Target, a DUF465 domain-containing protein from Bradyrhizobium (possibly one domain of it): MDRTMFQQHLAMAERHVALSEKHLLKQEALIAELDRDGHDTADAVELLATMRATQRLHLQDRDRLLTELER

Starting nanobody (VHH): EVQLVESGGGLVQPGRSLTLSCAASGFTVSSYIMGWYRQAPGKQRELVAAISRGATAYADSVKGRFTISRDNAKNSIYLQMNSLRPEDTALYYCARIDISASGGVHLYWGQGTQVTVSS

Structure prediction before any mutation:
């Protein structure tokens, strides 16, 4: 993979990291609201776990691409 | 059309191993985030492992025991489950995990394969 392709993939990975952070904050706020109002949170918590796992994937992808570009 | 077919489940004793397989059709697995979920009777579904183009992620309860992998030539993903425990008993689903720019999550599921860990 040439340097330009790594830079393009890195930009996409950084965008995915930023979007996932935004979405996690919104989901965490929703869960807190449901809990305060005495509503069941199980479905929202399940979704949060998926969102956290995908953020970890995006973070690993960004970190891998940063390492390749430093070579 | 998106199709996911799980196999490899069964009844095993604690401490043993199983390999689950998921054959995908209608899309290329390497282009998507794929995962394994499980659901035990009376419990909510939980994400077990996920795989992307360059990364993997695991639930804490299975980390170090389970390994997700992909075979692009067979358009398949796998879950290697080692050191199985009774609490791993569940129906295991292969899933494609689609996340929109707005943060909506849509899952495409298979029918599931049963794993039962018992003496």
């Amino acid at each position: 993979m040439d340097r330009t392709m790594f830079q393009q993939h890195l930009a996409m990975a950084e965008r995915h990291v930023a979007l996932s952070e935004k979405h996690l904050l919104k989901q965490e706020a929703l869960i807190a609201e449901l809990d305060r109002d005495g509503h069941d949170t199980a479905d929202a918590v399940e979704l949060l776990a998926t969102m956290r796992a995908t953020q970890r994937l995006h973070l690993q992808d960004r970190d891998r691409l940063l390492t390749e570009l430093e070579r | 059309e998106v199709q996911l077919v799980e196999s490899g489940g069964g009844l095993v004793q604690p401490g043993r191993s199983l390999t689950l397989s998921c054959a995908a059709s209608g899309f290329t697995v390497s282009s998507y985030i794929m995962g394994w979920y499980r659901q035990a009777p009376g419990k909510q579904r939980e994400l077990v492992a996920a795989i992307s183009r360059g990364a993997t992620a695991y639930a804490d309860s299975v980390k170090g025991r389970f390994t997700i992998s992909r075979d692009n030539a067979k358009n398949s993903i796998y879950l290697q489950m080692n050191s199985l425990r009774p609490e791993d008993t569940a129906l295991y689903y292969c899933a494609r995990i689609d996340i929109s720019a707005s943060g909506g999550v849509h899952l495409y599921w298979g029918q599931g394969t049963q794993v039962t860990v018992s003496s």

The site is helical. At the start, binder I33 in CDR1 rests on target T54 and L57, while CDR2 lies along target A53, R56, L57, Q60, D61 and R64. In CDR3, binder I97, I99 and V105 cover target T50, T54 and L47, and the backbone of residues 101 to 103 hydrogen-bonds to target H23. Framework residues Y37, Q44 and R45 meet target T50, A42 and E46.

Numbering is sequential along each chain and follows no antibody scheme. All structures and binding outcomes here are computed, and none comes from a measurement. Each mutant is built on and compared with the working design, the best one so far.

G54→D + A101→S, in CDR2 and CDR3, has a roughly neutral predicted effect. Binder G54 only grazes target R64, whereas the aspartate forms a salt bridge with it, perhaps gaining no more than it pays to shed water. Binder residue 101 holds target H23 through its backbone, which serine can do as well as alanine. The starting sequence remains the working design.

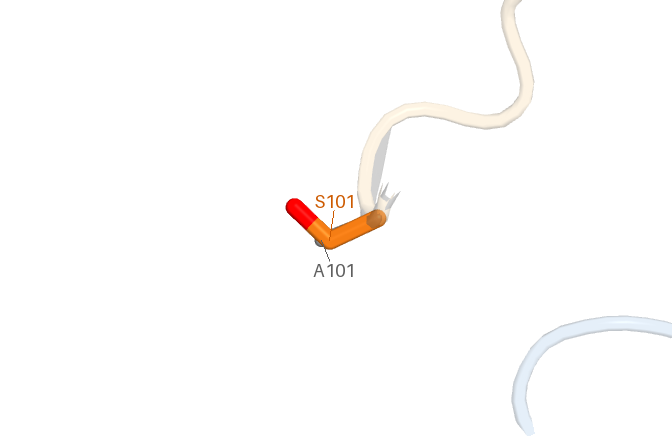
A101→S, with the old side chain gray and the new one orange; target residues, blue in close-ups, are too distant to be drawn here. In every panel, a dashed line is a polar contact in that particular model; the description keeps to bonds found in a majority of the models.

I51→F + V105→E, in CDR2 and CDR3, is far inferior by the score. Binder I51 makes only glancing contact with target L57, and binder V105 sits against target L47. The mutant cannot be placed reliably on the target, so its contacts are unknown. A charge beside leucine could be costly, as could a bulky ring at the base of CDR2.

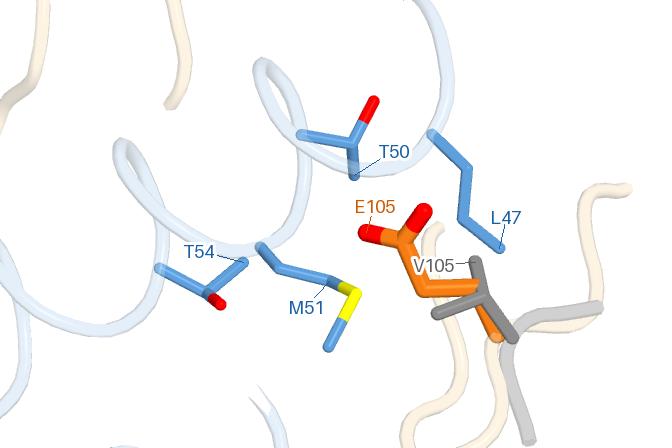
V105→E, laid onto the earlier design's pose, with target L47, T50, M51 and T54.

For T56→Y + A57→D, both in CDR2, the predicted effect is positive. Binder residue 56 keeps its backbone hydrogen bond to target Q60. Binder D57 retains alanine's packing against target A53, R56 and L57 and adds a salt bridge to that arginine. The charge pairing is the likeliest source of the gain, although the substitutions are not tested separately. Both enter the working design.

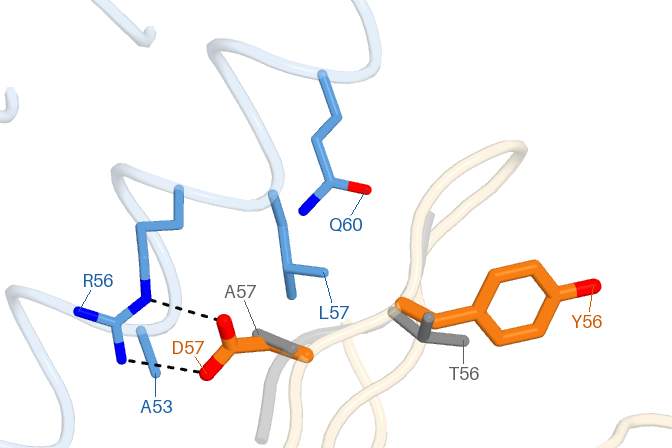
T56→Y + A57→D, with target A53, R56, L57 and Q60.

R53→L in CDR2 leaves the score about level. Binder R53, which pairs with target D61 in the starting model, has no stable partner in the working design. Leucine reaches target H9, and neighbouring binder S52 gains a hydrogen bond to target D61. These contacts bring no clear benefit, so arginine stays, though its charge seems dispensable.

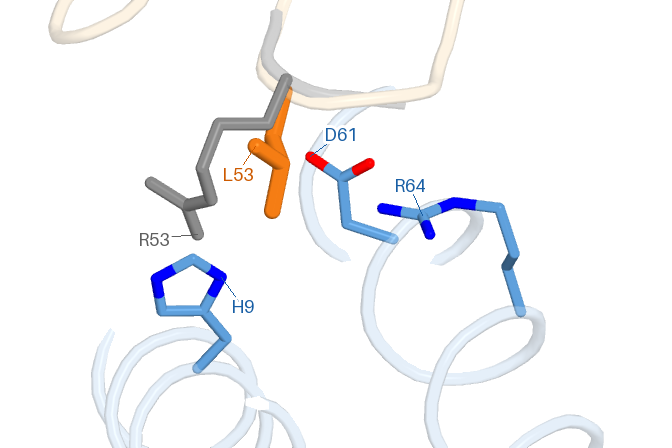
R53→L, with target H9, D61 and R64.

With Y56→D in CDR2, the prediction is essentially unchanged. Either binder residue hydrogen-bonds to target Q60 through the main chain, which probably explains why a large aromatic and a small acid serve about equally. The substitution is not kept.

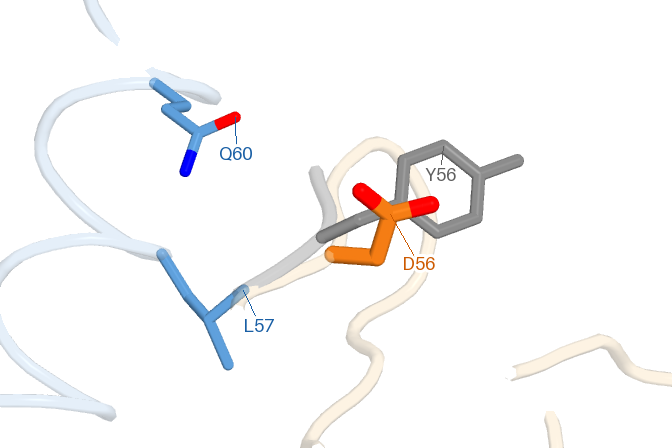
Y56→D, with target L57 and Q60.

A101→T in CDR3 is on a par with the working design and is not adopted. The backbone hydrogen bond to target H23 survives the branched side chain. As with serine earlier, a small polar residue appears to fit here without contributing anything.

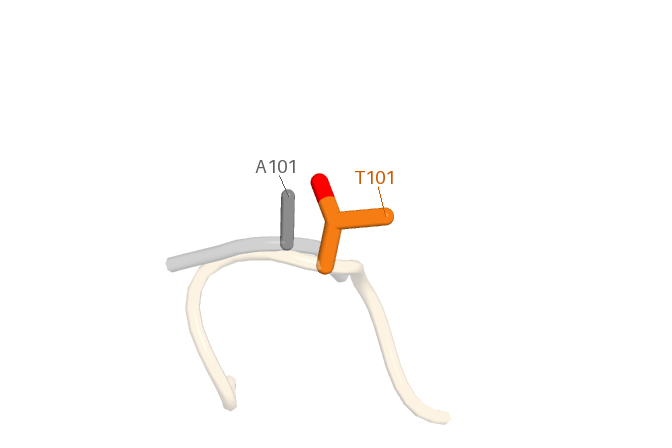
A101→T, with no target residue near enough to be drawn.

Y56→T + G104→Y, in CDR2 and CDR3, is superior by the score. Binder position 56 returns to its original threonine, still bonded through the backbone to target Q60. Neither glycine nor tyrosine at binder position 104 has a lasting contact with the target, so the contacts do not explain the gain. Both substitutions are carried forward, giving a working design with T56, D57 and Y104.

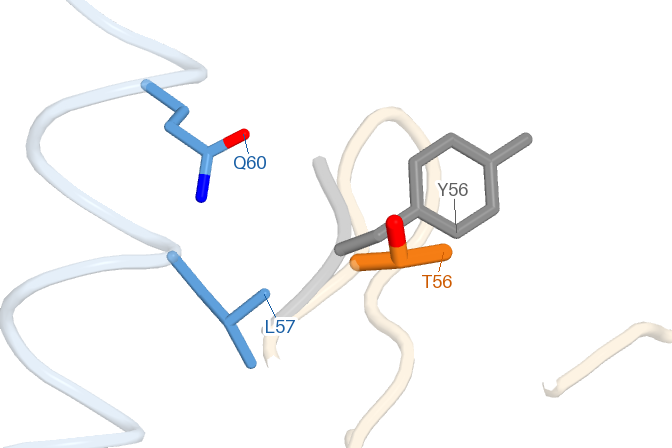
Y56→T, with target L57 and Q60.

The predicted effect of T56→M + D57→T, both in CDR2, is negative. Methionine preserves the backbone bond to target Q60. Binder T57 still lies against target A53 and L57, but offers target R56 only a hydrogen bond in place of aspartate's packing and salt bridge. Since binder position 56 has accepted quite different side chains, the missing charge is the more plausible cause.

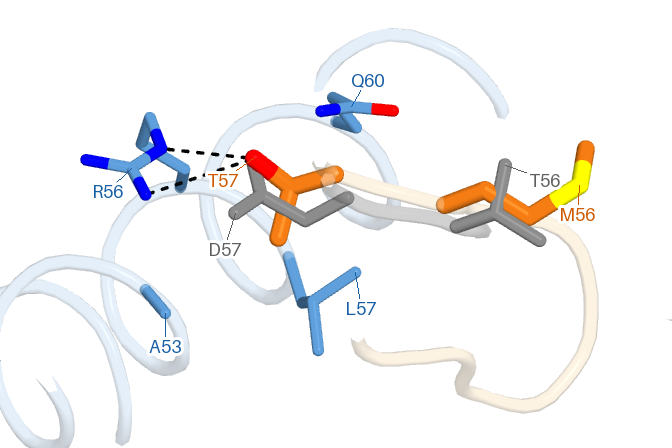
T56→M + D57→T, with target A53, R56, L57 and Q60.

S100→D + G103→R, both in CDR3, is inferior by the score. Binder residue 100 just brushes target H23 before and after. Binder R103 leans on that histidine but lacks glycine's backbone hydrogen bond to it. Binder A101 loses its own bond to target H23, and binder A55 comes away from target L57. Glycine may permit a loop shape that arginine cannot adopt, though the aspartate could also contribute.

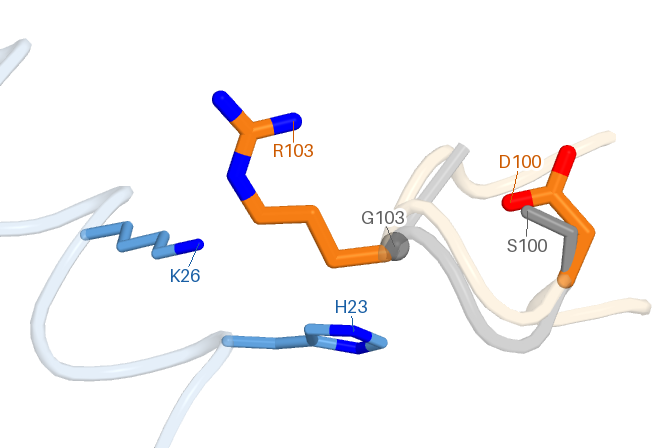
S100→D + G103→R, with target H23 and K26.

D57→I + S100→H, in CDR2 and CDR3, has a strongly negative predicted effect. Isoleucine covers the same target residues as aspartate (A53, R56 and L57) but cannot form the salt bridge, and binder T56 loses its backbone bond to target Q60. Binder H100, like serine, hardly reaches target H23. Both mutants that remove binder D57 fall back, suggesting that packing alone is a poor replacement for the acid, although each carries a second substitution.

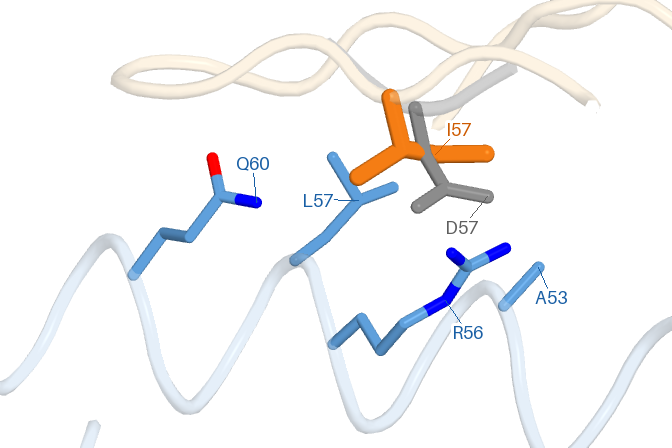
D57→I, with target A53, R56, L57 and Q60.

T56→I + S100→N, in CDR2 and CDR3, makes little difference to the score. The backbone bond from binder residue 56 to target Q60 persists, and binder residue 100 stays at the fringe of target H23. Neither side chain seems to do much at the interface, and the working design stands.

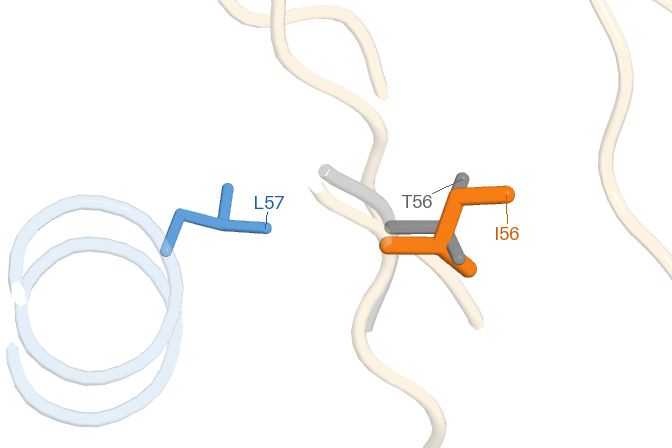
T56→I, with target L57.

By the score, T56→I + G103→F, in CDR2 and CDR3, is greatly inferior. Binder I56 keeps the bond to target Q60 and is tolerated in the previous mutant, which points toward the phenylalanine. Like arginine, binder F103 trades a backbone hydrogen bond to target H23 for packing against it, and the bond from binder A101 disappears too. Two chemically different large residues cause the same disruption, so the loop probably depends on glycine's small size or backbone freedom.

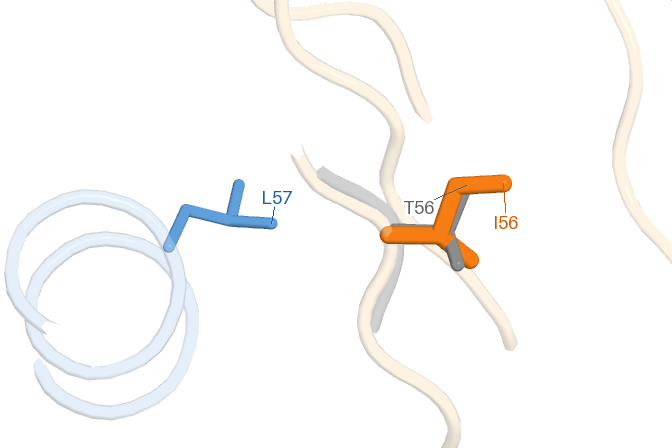
T56→I as modelled in this mutant, beside target L57.

For I33→P + G54→F, in CDR1 and CDR2, the predicted effect is strongly negative. Proline gives up isoleucine's hydrophobic contact with target T54 and L57 and merely skims target H58. Binder F54 lies against target D61, R64 and L65 and makes a backbone hydrogen bond to that aspartate, where glycine had only faint contact with the first two. Binder T56 loses its bond to target Q60. The lost CDR1 packing is a plausible cause, but this mutant alone cannot separate the two substitutions.

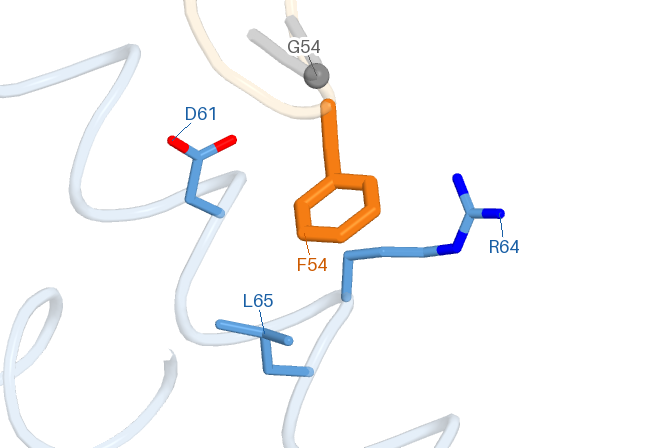
G54→F, with target D61, R64 and L65.

A55→S in CDR2 comes out about even with the working design. Serine keeps alanine's contact with target L57 and Q60 and adds hydrogen bonds to target D61 and R64, while the backbone of binder G54 also bonds to that arginine. These new bonds may simply replace ones made with water. Alanine is retained.

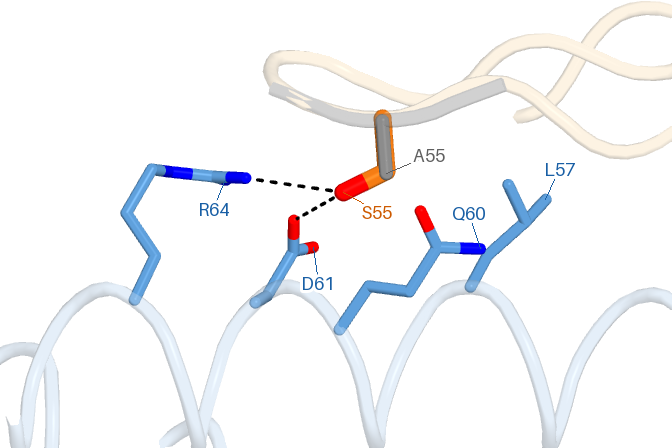
A55→S, with target L57, Q60, D61 and R64.

I33→P + A55→S, in CDR1 and CDR2, is inferior by a wide margin in the score. Binder P33 has no consistent target contact, so the packing of this position against target T54 and L57 is again gone. Binder S55 still rests on target L57 and Q60, without its extra hydrogen bonds, and binder R53 gains a salt bridge to target D61. Because A55→S alone is neutral, the loss traces to proline, which presumably removes a hydrophobic anchor and may also distort the backbone.

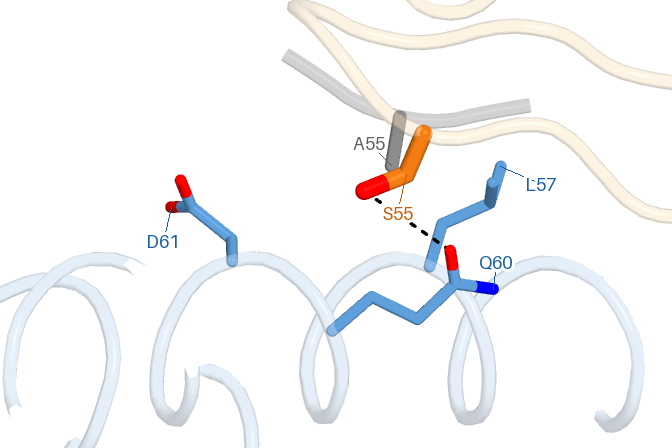
A55→S, with target L57, Q60 and D61.

G54→F alone, in CDR2, has a positive predicted effect. In place of glycine's marginal contacts, binder F54 packs across target D61, R64 and L65 and hydrogen-bonds to that aspartate through its backbone. The ring plausibly suits the nonpolar surface offered by the leucine and the long arginine side chain. This apparently outweighs two losses: binder A55 leaves target L57, and binder T56 no longer bonds to target Q60. The result also implicates proline in the earlier I33→P + G54→F mutant. F54 joins the working design.

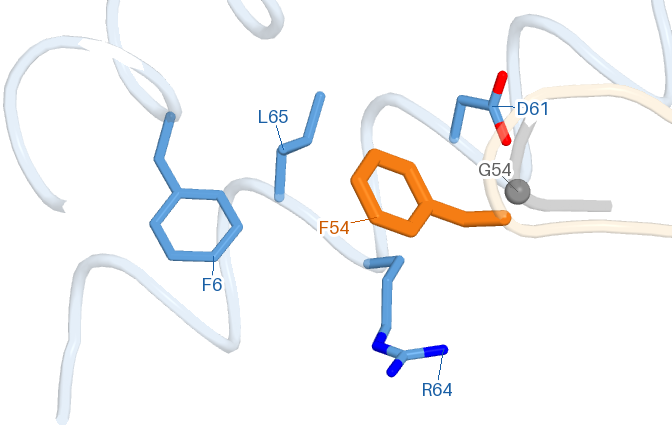
G54→F, with target F6, D61, R64 and L65.

A55→D + S100→K, in CDR2 and CDR3, is far inferior by the score. Binder D55 keeps alanine's contact with target Q60 and forms a salt bridge to target R64, but it also sits near the negative charge of target D61. Binder F54 gains contact with target M1 while losing its backbone bond to target D61, and binder R45 loses its packing against target E46. Binder K100, like serine, scarcely meets target H23. Repulsion between the acids is a reasonable explanation, though a role for the lysine is not excluded.

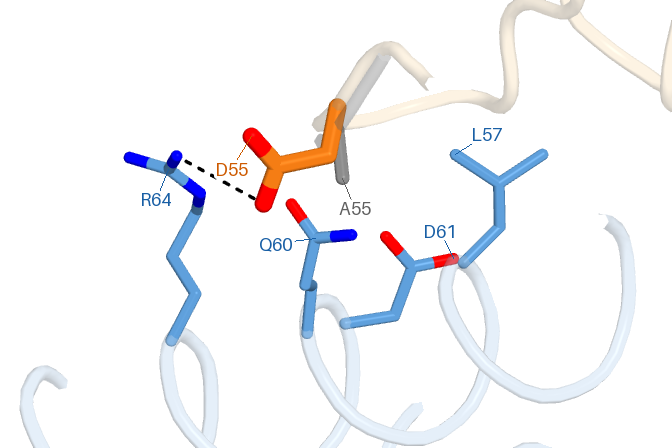
A55→D, with target L57, Q60, D61 and R64.

The best design overall carries G54→F + A57→D + G104→Y. It is far superior to the start by the score, and its interface is predicted with confidence.

Final sequence: EVQLVESGGGLVQPGRSLTLSCAASGFTVSSYIMGWYRQAPGKQRELVAAISRFATDYADSVKGRFTISRDNAKNSIYLQMNSLRPEDTALYYCARIDISASGYVHLYWGQGTQVTVSS

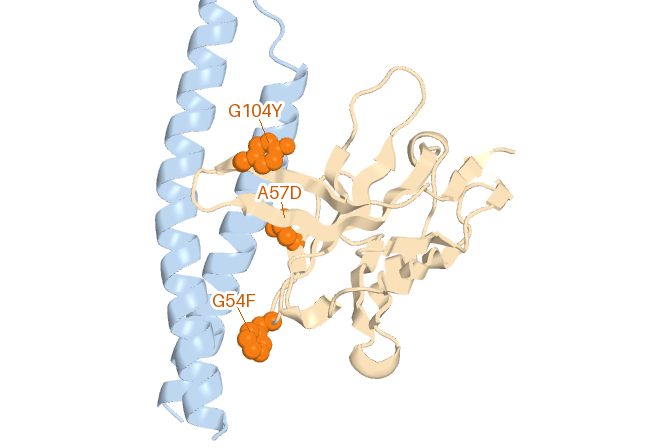
The whole final complex, with the target pale blue, the binder pale orange and the side chains that differ from the start as orange spheres.

Against this target, the predictions favor a hydrophobic centre, with binder I33 on target T54 and L57, and binder I97, I99 and V105 over target T50, T54 and L47. In CDR2 they favor phenylalanine at binder position 54, against target D61, R64 and L65, and probably an acid at binder position 57 to pair with target R56. In CDR3, glycine at position 103 appears to let the backbone hydrogen-bond to target H23. Binder Y37, Q44 and R45 supply polar framework contacts, although they, like I97 and I99, are never varied. Binder Y104 is retained without a clear role, and binder positions 53, 56 and 101 tolerate other side chains.

The predictions disfavor proline at binder position 33 and, on the evidence of paired substitutions, bulky residues at 103, loss of the acid at 57, an acid at 55 beside target D61, and the combination I51→F + V105→E. Extra polar contacts to target D61 and R64 bring little predicted benefit by themselves; that end of the site appears to respond better to aromatic packing.